# Fitting a nanobody to a CoA-binding protein from Vulcanisaeta

The site on this Vulcanisaeta CoA-binding protein posed a mixed chemical problem. Leucines, isoleucines and phenylalanines lay beside lysines, a glutamate and the polar backbone of loops. A binder had to cover nonpolar surface while leaving each polar group either a partner or access to water.

Target sequence: MDPKLEVLFNPGTVALIGATLREGSVGAVITRTLLEKFKGEVYLVNPSYNELLGRKVYKSVLDVPGNVDLAIIVTPAPTVPRIMRECAMKGVRVAIIISGGFSETGGIWR

Starting nanobody (VHH): QVQLQESGGGLVQPGGSLRLSCAASGTDSPPLLMGWYRQAPGKERELVASIFLDDIISYAESVEGRFTISRDNVKNTLYLQMNSLKPEDTAMYYCRDAVDGSWGQGTQVTVSS

Folding the sequences together gives this model.
Amino acid sequence: MDPKLEVLFNPGTVALIGATLREGSVGAVITRTLLEKFKGEVYLVNPSYNELLGRKVYKSVLDVPGNVDLAIIVTPAPTVPRIMRECAMKGVRVAIIISGGFSETGGIWR
Amino acid sequence: QVQLQESGGGLVQPGGSLRLSCAASGTDSPPLLMGWYRQAPGKERELVASIFLDDIISYAESVEGRFTISRDNVKNTLYLQMNSLKPEDTAMYYCRDAVDGSWGQGTQVTVSS
């Protein structure tokens, strides 16, 4: 069994890169769902915000205090290569990429 | 909390097909990350297929090309289409909402001649 699949479904720590509350966006759906339902640690990352729903928002995954098991990337496609390099530098174990002009054709990385 | 109910298991001959269903209730929104797991006798539970937001799909190597995960957002139901079944696919199959952490009760699939 691929260990990446185990981390995908059993992360202790999730970073949401592209966290937002913008109406109608995929990012808002993921932000609200993680904050409402996920039992582990959630870190919100988006350089456009300092805070969302009373939670601190980090400028980069590199700024998150602690290890990150799973990164969910919901940013525009041109930003993804840089963000993936930052995730690699941070030691992120698995990433889900939802990229592009709002296409969910990304993938699972590690 | 989300309640999950699997169905569609049964006894089938090698090479046959089954479609498993997992009906979700207790939530107004579709789940983000869903998966099918299986547990054969004496084995650990293993992830077989996963789907994120209808778009990002992953399969275990042992089932790729034979199994297809899909979701019906109107019925709030997750599916696993299982083709070309082999005796080694015999297991209890569970669905899971990975964000909520909820499990279904399981449905038995038995592949035997």

All structures and outcomes here came from computation, not from measurement. Residues were numbered sequentially along each chain, without an antibody numbering scheme. Each round mutated the running best, which at first was the starting nanobody.

## Round 1: L33N

Binder Leu33, in CDR1, rested against target Leu8 and Phe9. The L33N variant was predicted to bind far more weakly than the running best and was set aside.

No reliable pose emerged. In this setting, the amide probably gave up nonpolar contact without adequate compensation.

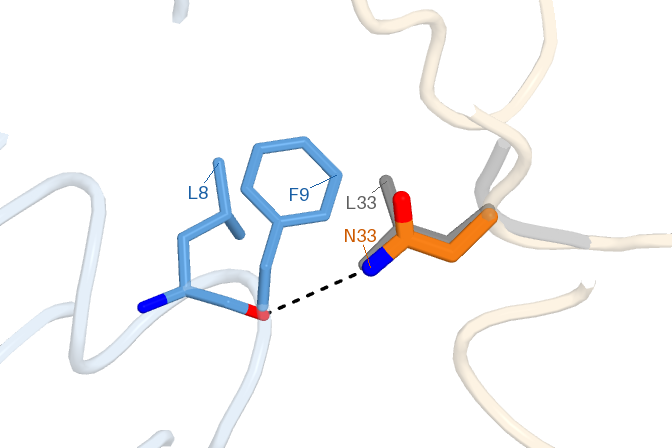
L33N beside target Leu8 and Phe9, with the old side chain gray, the new one orange and target residues blue. Each close-up shows one of several predicted models, with close polar atoms joined by dashes; a bond that most other predictions lack is treated as absent in the text.

## Round 2: V99Q

Binder Val99, in CDR3, lay against target Lys37 and Phe38. Given V99Q, predicted binding dropped sharply, and the starting design stayed.

The variant could not be placed with confidence. The longer, polar glutamine may have been a poor fit for the starting arrangement of the loops.

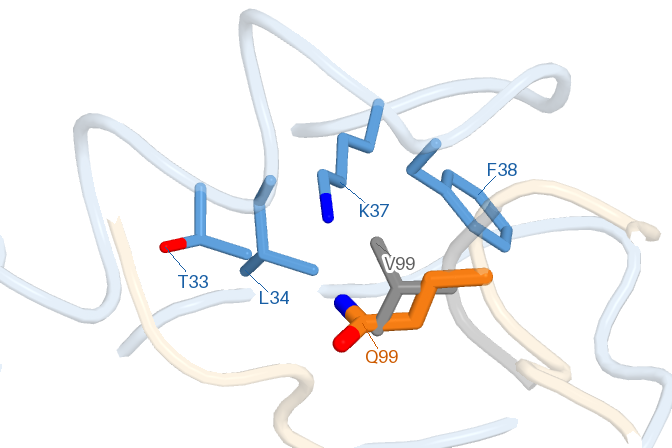
V99Q near target Thr33, Leu34, Lys37 and Phe38.

## Round 3: P30S, L33N, V99Q and D100E

Both earlier mutations were combined with P30S and D100E. Binder Pro30 had no steady contact, Leu33 touched target Leu8 and Phe9, and Val99 touched target Lys37 and Phe38. Binder Asp100 leaned on target Lys37 and held Lys39 through a salt bridge and a backbone hydrogen bond. The binder carrying all four outperformed the running best in predicted binding and replaced it.

The pose shifted. Binder Asn33 hydrogen-bonded to the backbone of target Phe9, while Gln99 lay against target Phe38 and Lys39 and bonded to the latter's backbone. The backbone of binder Ser30 bonded to target Lys37, and Glu100 kept the salt bridge. Binder Leu32 moved from target Ile30 and Thr33 to Lys37 and Phe38, and binder Phe52 left target Ile30 and reached Pro11.

Two mutations that hurt separately thus belonged to a favorable set, perhaps because the new pose offered their amides backbone partners. No single mutation could take the credit.

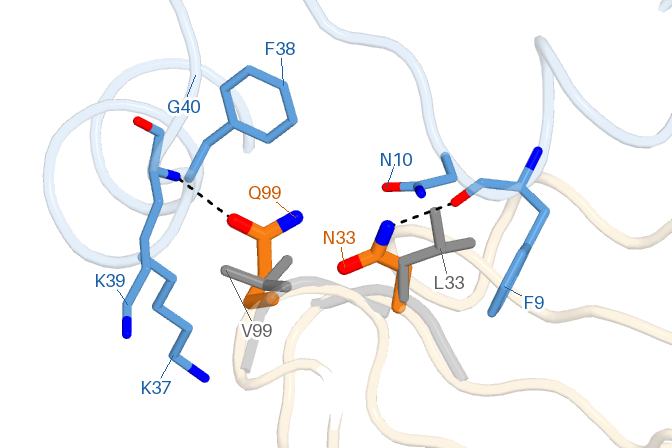
V99Q and L33N near target Phe9, Phe38 and Lys39, with the old binder laid onto the new pose.

## Round 4: I57L

Binder Ile57, in CDR2, had no persistent contact with the target. The I57L variant's computed binding was about on par with that of the running best, and it was not kept.

Leu57 also found no steady partner, which probably explained the tolerance. Binder Gln99 gained a hydrogen bond to the backbone of target Lys37, without evident benefit.

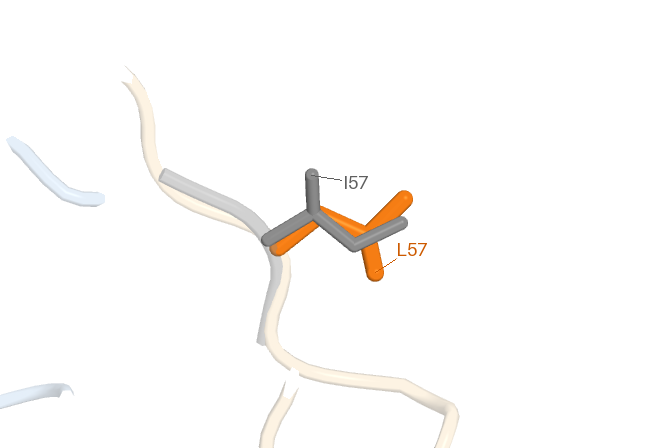
I57L, with no target residue close enough to be drawn.

## Round 5: S30E, L32Q, S58L and R96Q

Binder Ser30 bonded to target Lys37, and Leu32 covered target Lys37 and Phe38. Binder Ser58 grazed target Leu5 and Leu8, as Arg96 did target Phe9. Against the running best, this variant was predicted to bind far more weakly and was discarded.

It had no dependable pose. Making position 32 polar could have spoiled a nonpolar contact, but the four effects were inseparable.

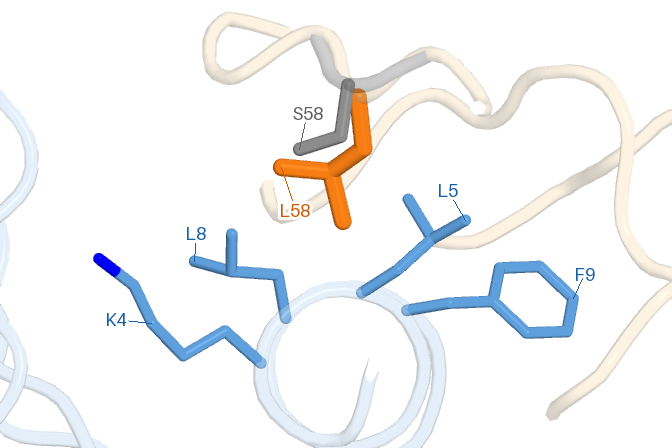
S58L near target Leu5, Leu8 and Phe9, with the variant laid onto the earlier design's pose.

## Round 6: S30Y, G35N, S50T and R96Y

Binder Ser30 held target Lys37. Binder Ser50 sat against target Phe9, which binder Gly35 and Arg96 only brushed. With these mutations, modelled binding fell steeply, leaving the running best unchanged.

The complex was too uncertain to read. Three mutations bordered target Phe9, so crowding of its ring was one possible cause.

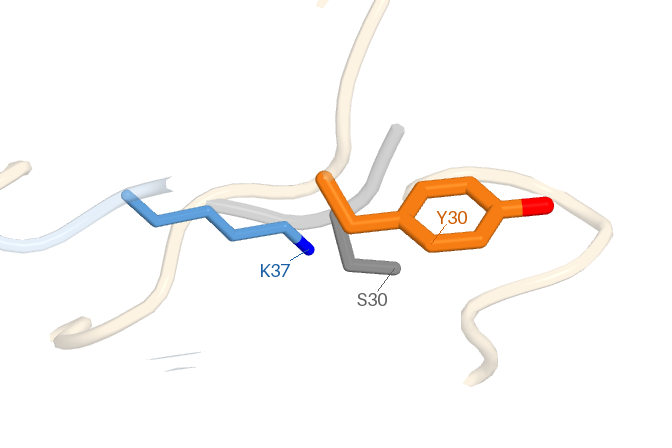
S30Y beside target Lys37, with the variant laid onto the earlier design's pose.

## Round 7: F52G and E100P

Binder Phe52 nestled among target Pro11, Leu34, Phe38 and Leu70, and binder Glu100 paired with target Lys39. The double mutant greatly underperformed the running best in predicted binding and was dropped.

No convincing pose was found. Glycine removed a nonpolar side chain, while proline removed a charge and constrained the backbone. Either could have been responsible.

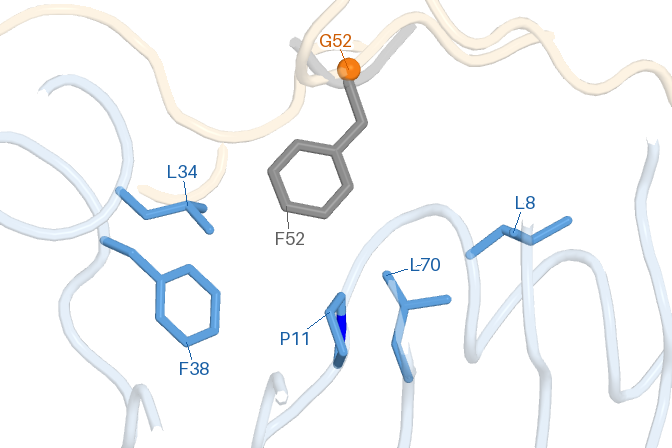
F52G near target Pro11, Leu34, Phe38 and Leu70, with the variant laid onto the earlier design's pose.

## Round 8: D55I

Binder Asp55, in CDR2, only just reached target Ile98. The D55I variant's predicted binding was stronger than that of the running best, so it was carried forward.

Ile55 settled against target Ile30 and Ile98, and its backbone hydrogen-bonded to target Ser103. Binder Asn33 also gained packing against target Phe9. A carboxylate is costly to strip of water, so a hydrocarbon side chain likely suited these isoleucines better.

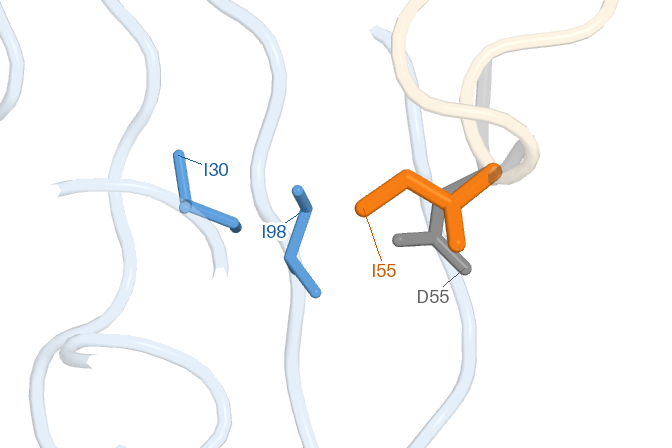
D55I beside target Ile30 and Ile98.

## Round 9: S30D

Binder Ser30 used its backbone to bond to target Lys37. The S30D variant was predicted to bind about as well as the running best, and serine stayed.

Asp30 formed a salt bridge with the same lysine. Exchanging one polar interaction for another apparently brought little net gain.

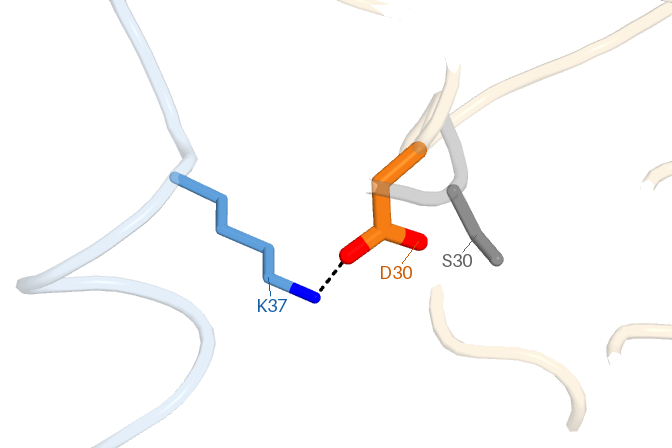
S30D beside target Lys37.

## Round 10: S58L and Q99M

Binder Ser58 skimmed target Leu5 and Leu8, while Gln99 contacted target Phe38 and Lys39, including the lysine's backbone. Given both mutations, predicted binding dropped heavily, and neither was retained.

In a shifted pose, Leu58 met target Leu8 and Gly107, but Met99 merely grazed target Asn10. Binder Arg96 gained a salt bridge to target Glu6, while Ser30 lost target Lys37 and Ile55 lost target Ile98. Methionine's inability to replace the amide's hydrogen bond may have mattered, although S58L could also have displaced the binder.

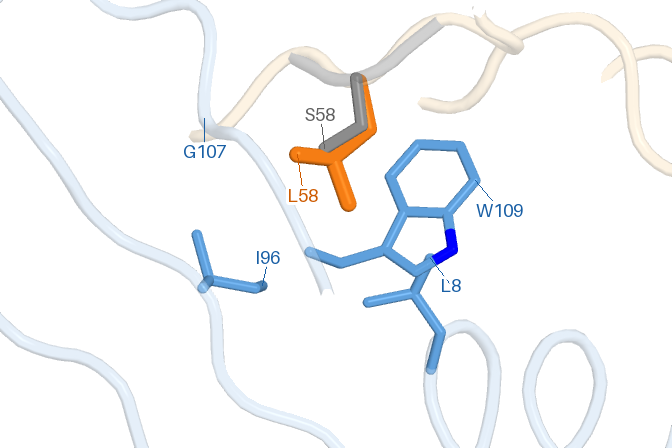
S58L near target Leu8, Ile96, Gly107 and Trp109, with the old binder laid onto the new pose.

## Round 11: L32Y and Y59W

Binder Leu32 lay over target Lys37 and Phe38, and Tyr59 lightly touched target Leu5. Carrying both mutations, the binder fell far short of the running best in computed binding and was rejected.

The pose moved. Trp59 reached target residues Glu104 through Gly107, and Tyr32 kept only target Lys37. Binder Asn33 lost target Phe9, and Ser30 lost its hydrogen bond. The new contacts seemingly did not repay those surrendered.

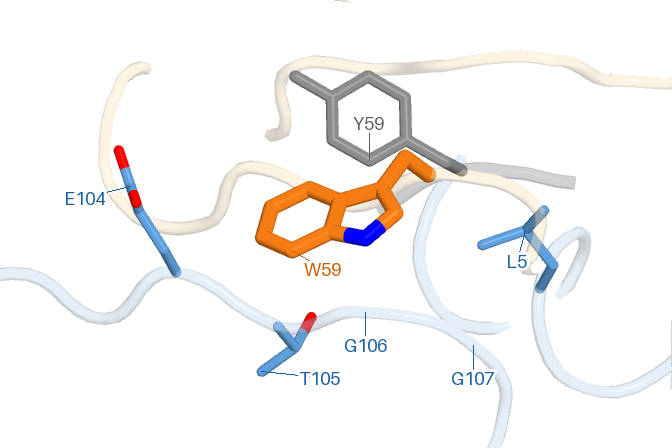
Y59W with target Leu5 and Glu104 through Gly107.

## Round 12: Y59G

Binder Tyr59 made only glancing contact with target Leu5. The Y59G variant's predicted binding was far weaker than that of the running best, which stood.

There was no trustworthy pose, and so faint a contact did not explain the loss. Tyrosine may have supported the nanobody's own structure around CDR2.

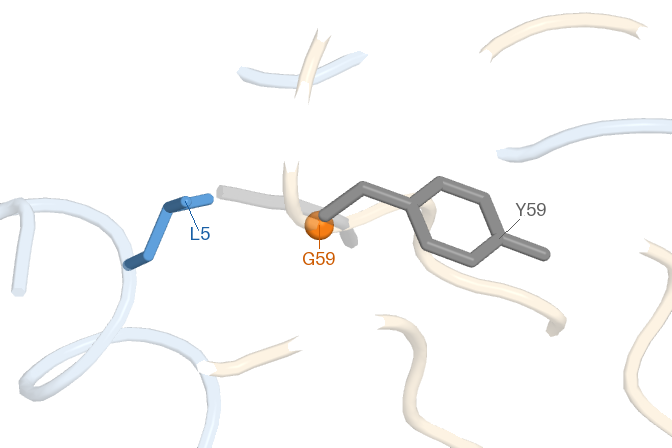
Y59G near target Leu5.

## Round 13: F52V and I57L

Binder Phe52 touched target Pro11, Phe38 and Leu70, whereas Ile57 had no steady partner. This variant was predicted to bind more tightly than the running best and took its place.

Val52 rested on target Leu8, and Leu57 remained unengaged. Binder Tyr37 gained packing against target Glu6, and Gln99 added a bond to the backbone of target Lys37. Binder Leu53 and Ile56 lost target Thr33 and Ile72, respectively. The smaller valine may have let the surfaces settle together. I57L had been neutral in round 4, making F52V the likelier contributor, though it was never tried alone.

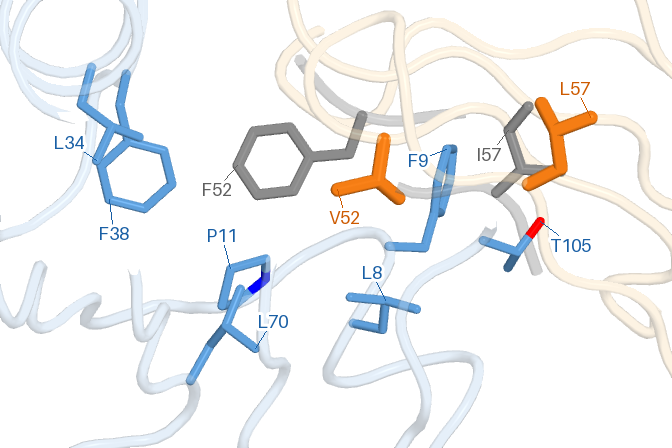
F52V and I57L, with target residues including Leu8, Pro11, Phe38 and Leu70.

## Round 14: Q99Y

Binder Gln99 now bonded to the backbones of target Lys37 and Lys39 and lay against Phe38 and Lys39. With Q99Y, expected binding dropped sharply, so glutamine remained.

The variant could not be positioned reliably. A rigid aromatic ring probably could not reproduce the amide's fit along the target backbone.

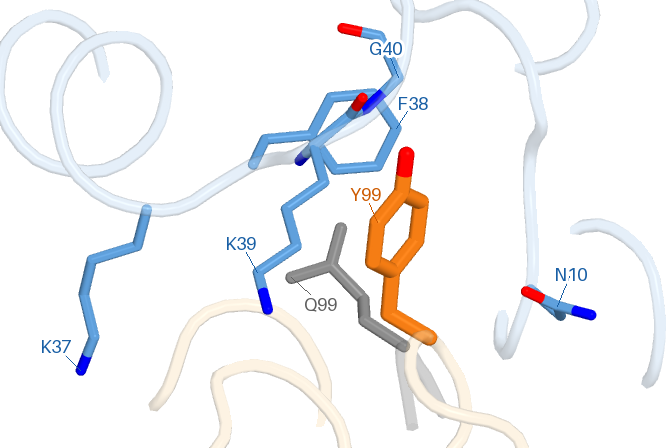
Q99Y near target Asn10 and Lys37 through Gly40.

## Round 15: Y59I and Q99W

Binder Tyr59 brushed target Leu5, and Gln99 held the target backbone at Lys37 and Lys39. The binder with both mutations greatly underperformed the running best in modelled binding and was not kept.

Its pose was unresolved. Another aromatic at position 99 plausibly repeated the previous problem, but position 59 had also proved sensitive.

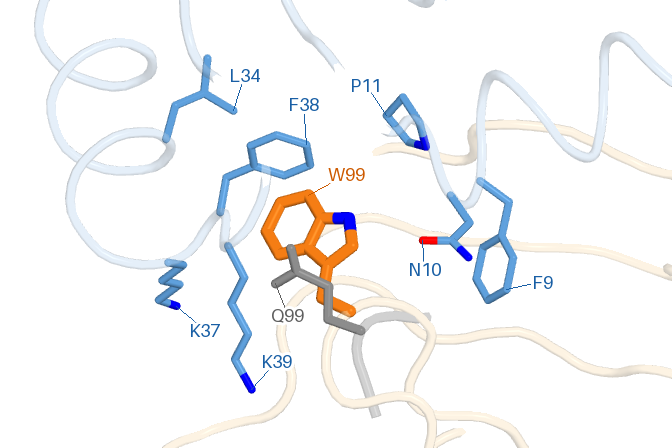
Q99W near target Asn10, Lys37, Phe38 and Lys39, with the variant laid onto the earlier design's pose.

## Round 16: L32M, M34V, S58L and Q99E

Binder Leu32 and Gln99 engaged the target stretch from Lys37 to Lys39. Binder Met34 grazed target Phe9, and Ser58 grazed target Leu5 and Leu8. This variant's predicted binding was far weaker than that of the running best, and it was discarded.

The pose shifted, though Met32 and Val34 kept their predecessors' contacts. Leu58 reached target Leu8, Ile96 and Trp109, Glu99 had no stable partner, and binder Tyr37 lost target Glu6. Glutamate resembles glutamine in shape but cannot donate hydrogen bonds when charged, which offered one explanation among several.

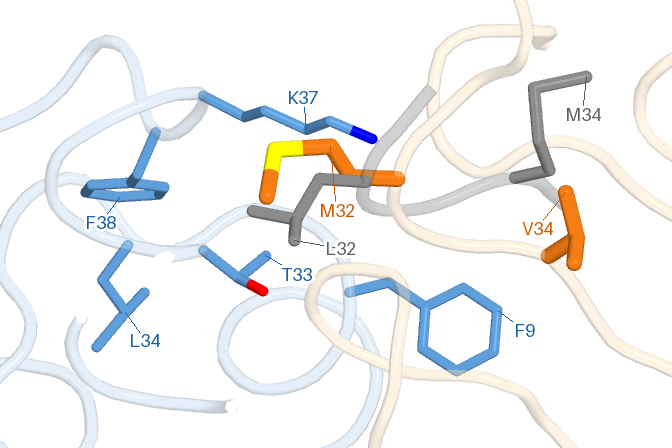
L32M and M34V near target Phe9, Lys37 and Phe38.

## Round 17: S30P, S50M, L53V and Q99D

Binder Ser30 bonded to target Lys37, Ser50 abutted target Phe9, and Leu53 skimmed target Leu34, Ile72 and Ile98. Binder Gln99 still held the target backbone. Compared with the running best, the variant was predicted to bind far more weakly and was set aside.

No credible pose remained. Losing the amide at position 99 or crowding target Phe9 with methionine could have contributed, but neither was isolated.

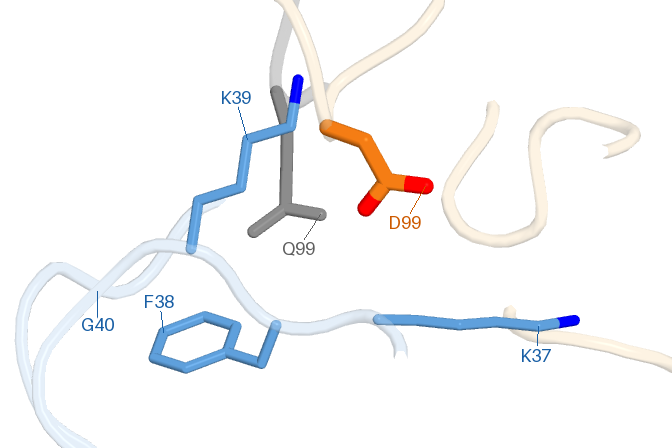
Q99D near target Lys37 through Gly40, with the variant laid onto the earlier design's pose.

## The overall best and what the target wanted

The overall best came from round 13 and carried P30S, L33N, F52V, D55I, I57L, V99Q and D100E. Its predicted binding was far better than that of the start, with moderate confidence in the modelled interface.

Final sequence: QVQLQESGGGLVQPGGSLRLSCAASGTDSSPLNMGWYRQAPGKERELVASIVLDIILSYAESVEGRFTISRDNVKNTLYLQMNSLKPEDTAMYYCRDAQEGSWGQGTQVTVSS

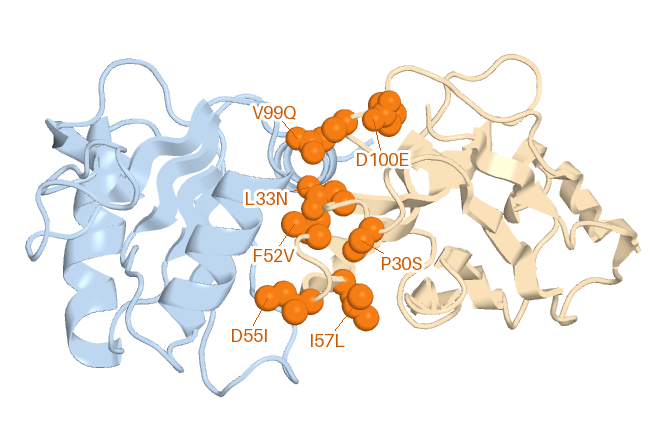
The whole final complex, with the target pale blue, the binder pale orange and side chains that differ from the start as orange spheres.

The predictions favored a close fit around target Phe9, supplied by binder Asn33, Tyr37, Leu47, Ser50, Arg96 and Ala98. Within that group, Asn33 bonded to the target backbone and Tyr37 to target Glu6.

In CDR2 they favored aliphatic side chains, with binder Val52 against target Leu8 and Ile56 against target Ile96 and Ile98. Isoleucine was preferred to aspartate at binder position 55, although its contacts were not among the steady ones in the final model.

Along target Lys37 to Lys39, the favored binder offered nonpolar Leu32, a polar contact from serine or aspartate at position 30, an acid at 100, and the amide of Gln99. That glutamine and Asn33 were favored only as part of a combined change that shifted the pose.

The predictions argued against replacing Gln99 once that pose was established, and against removing binder Tyr59 despite its slight contact. Leucine at binder position 58, glycine at 52 and extra bulk around target Phe9 also looked best avoided, though these were tried only alongside other mutations.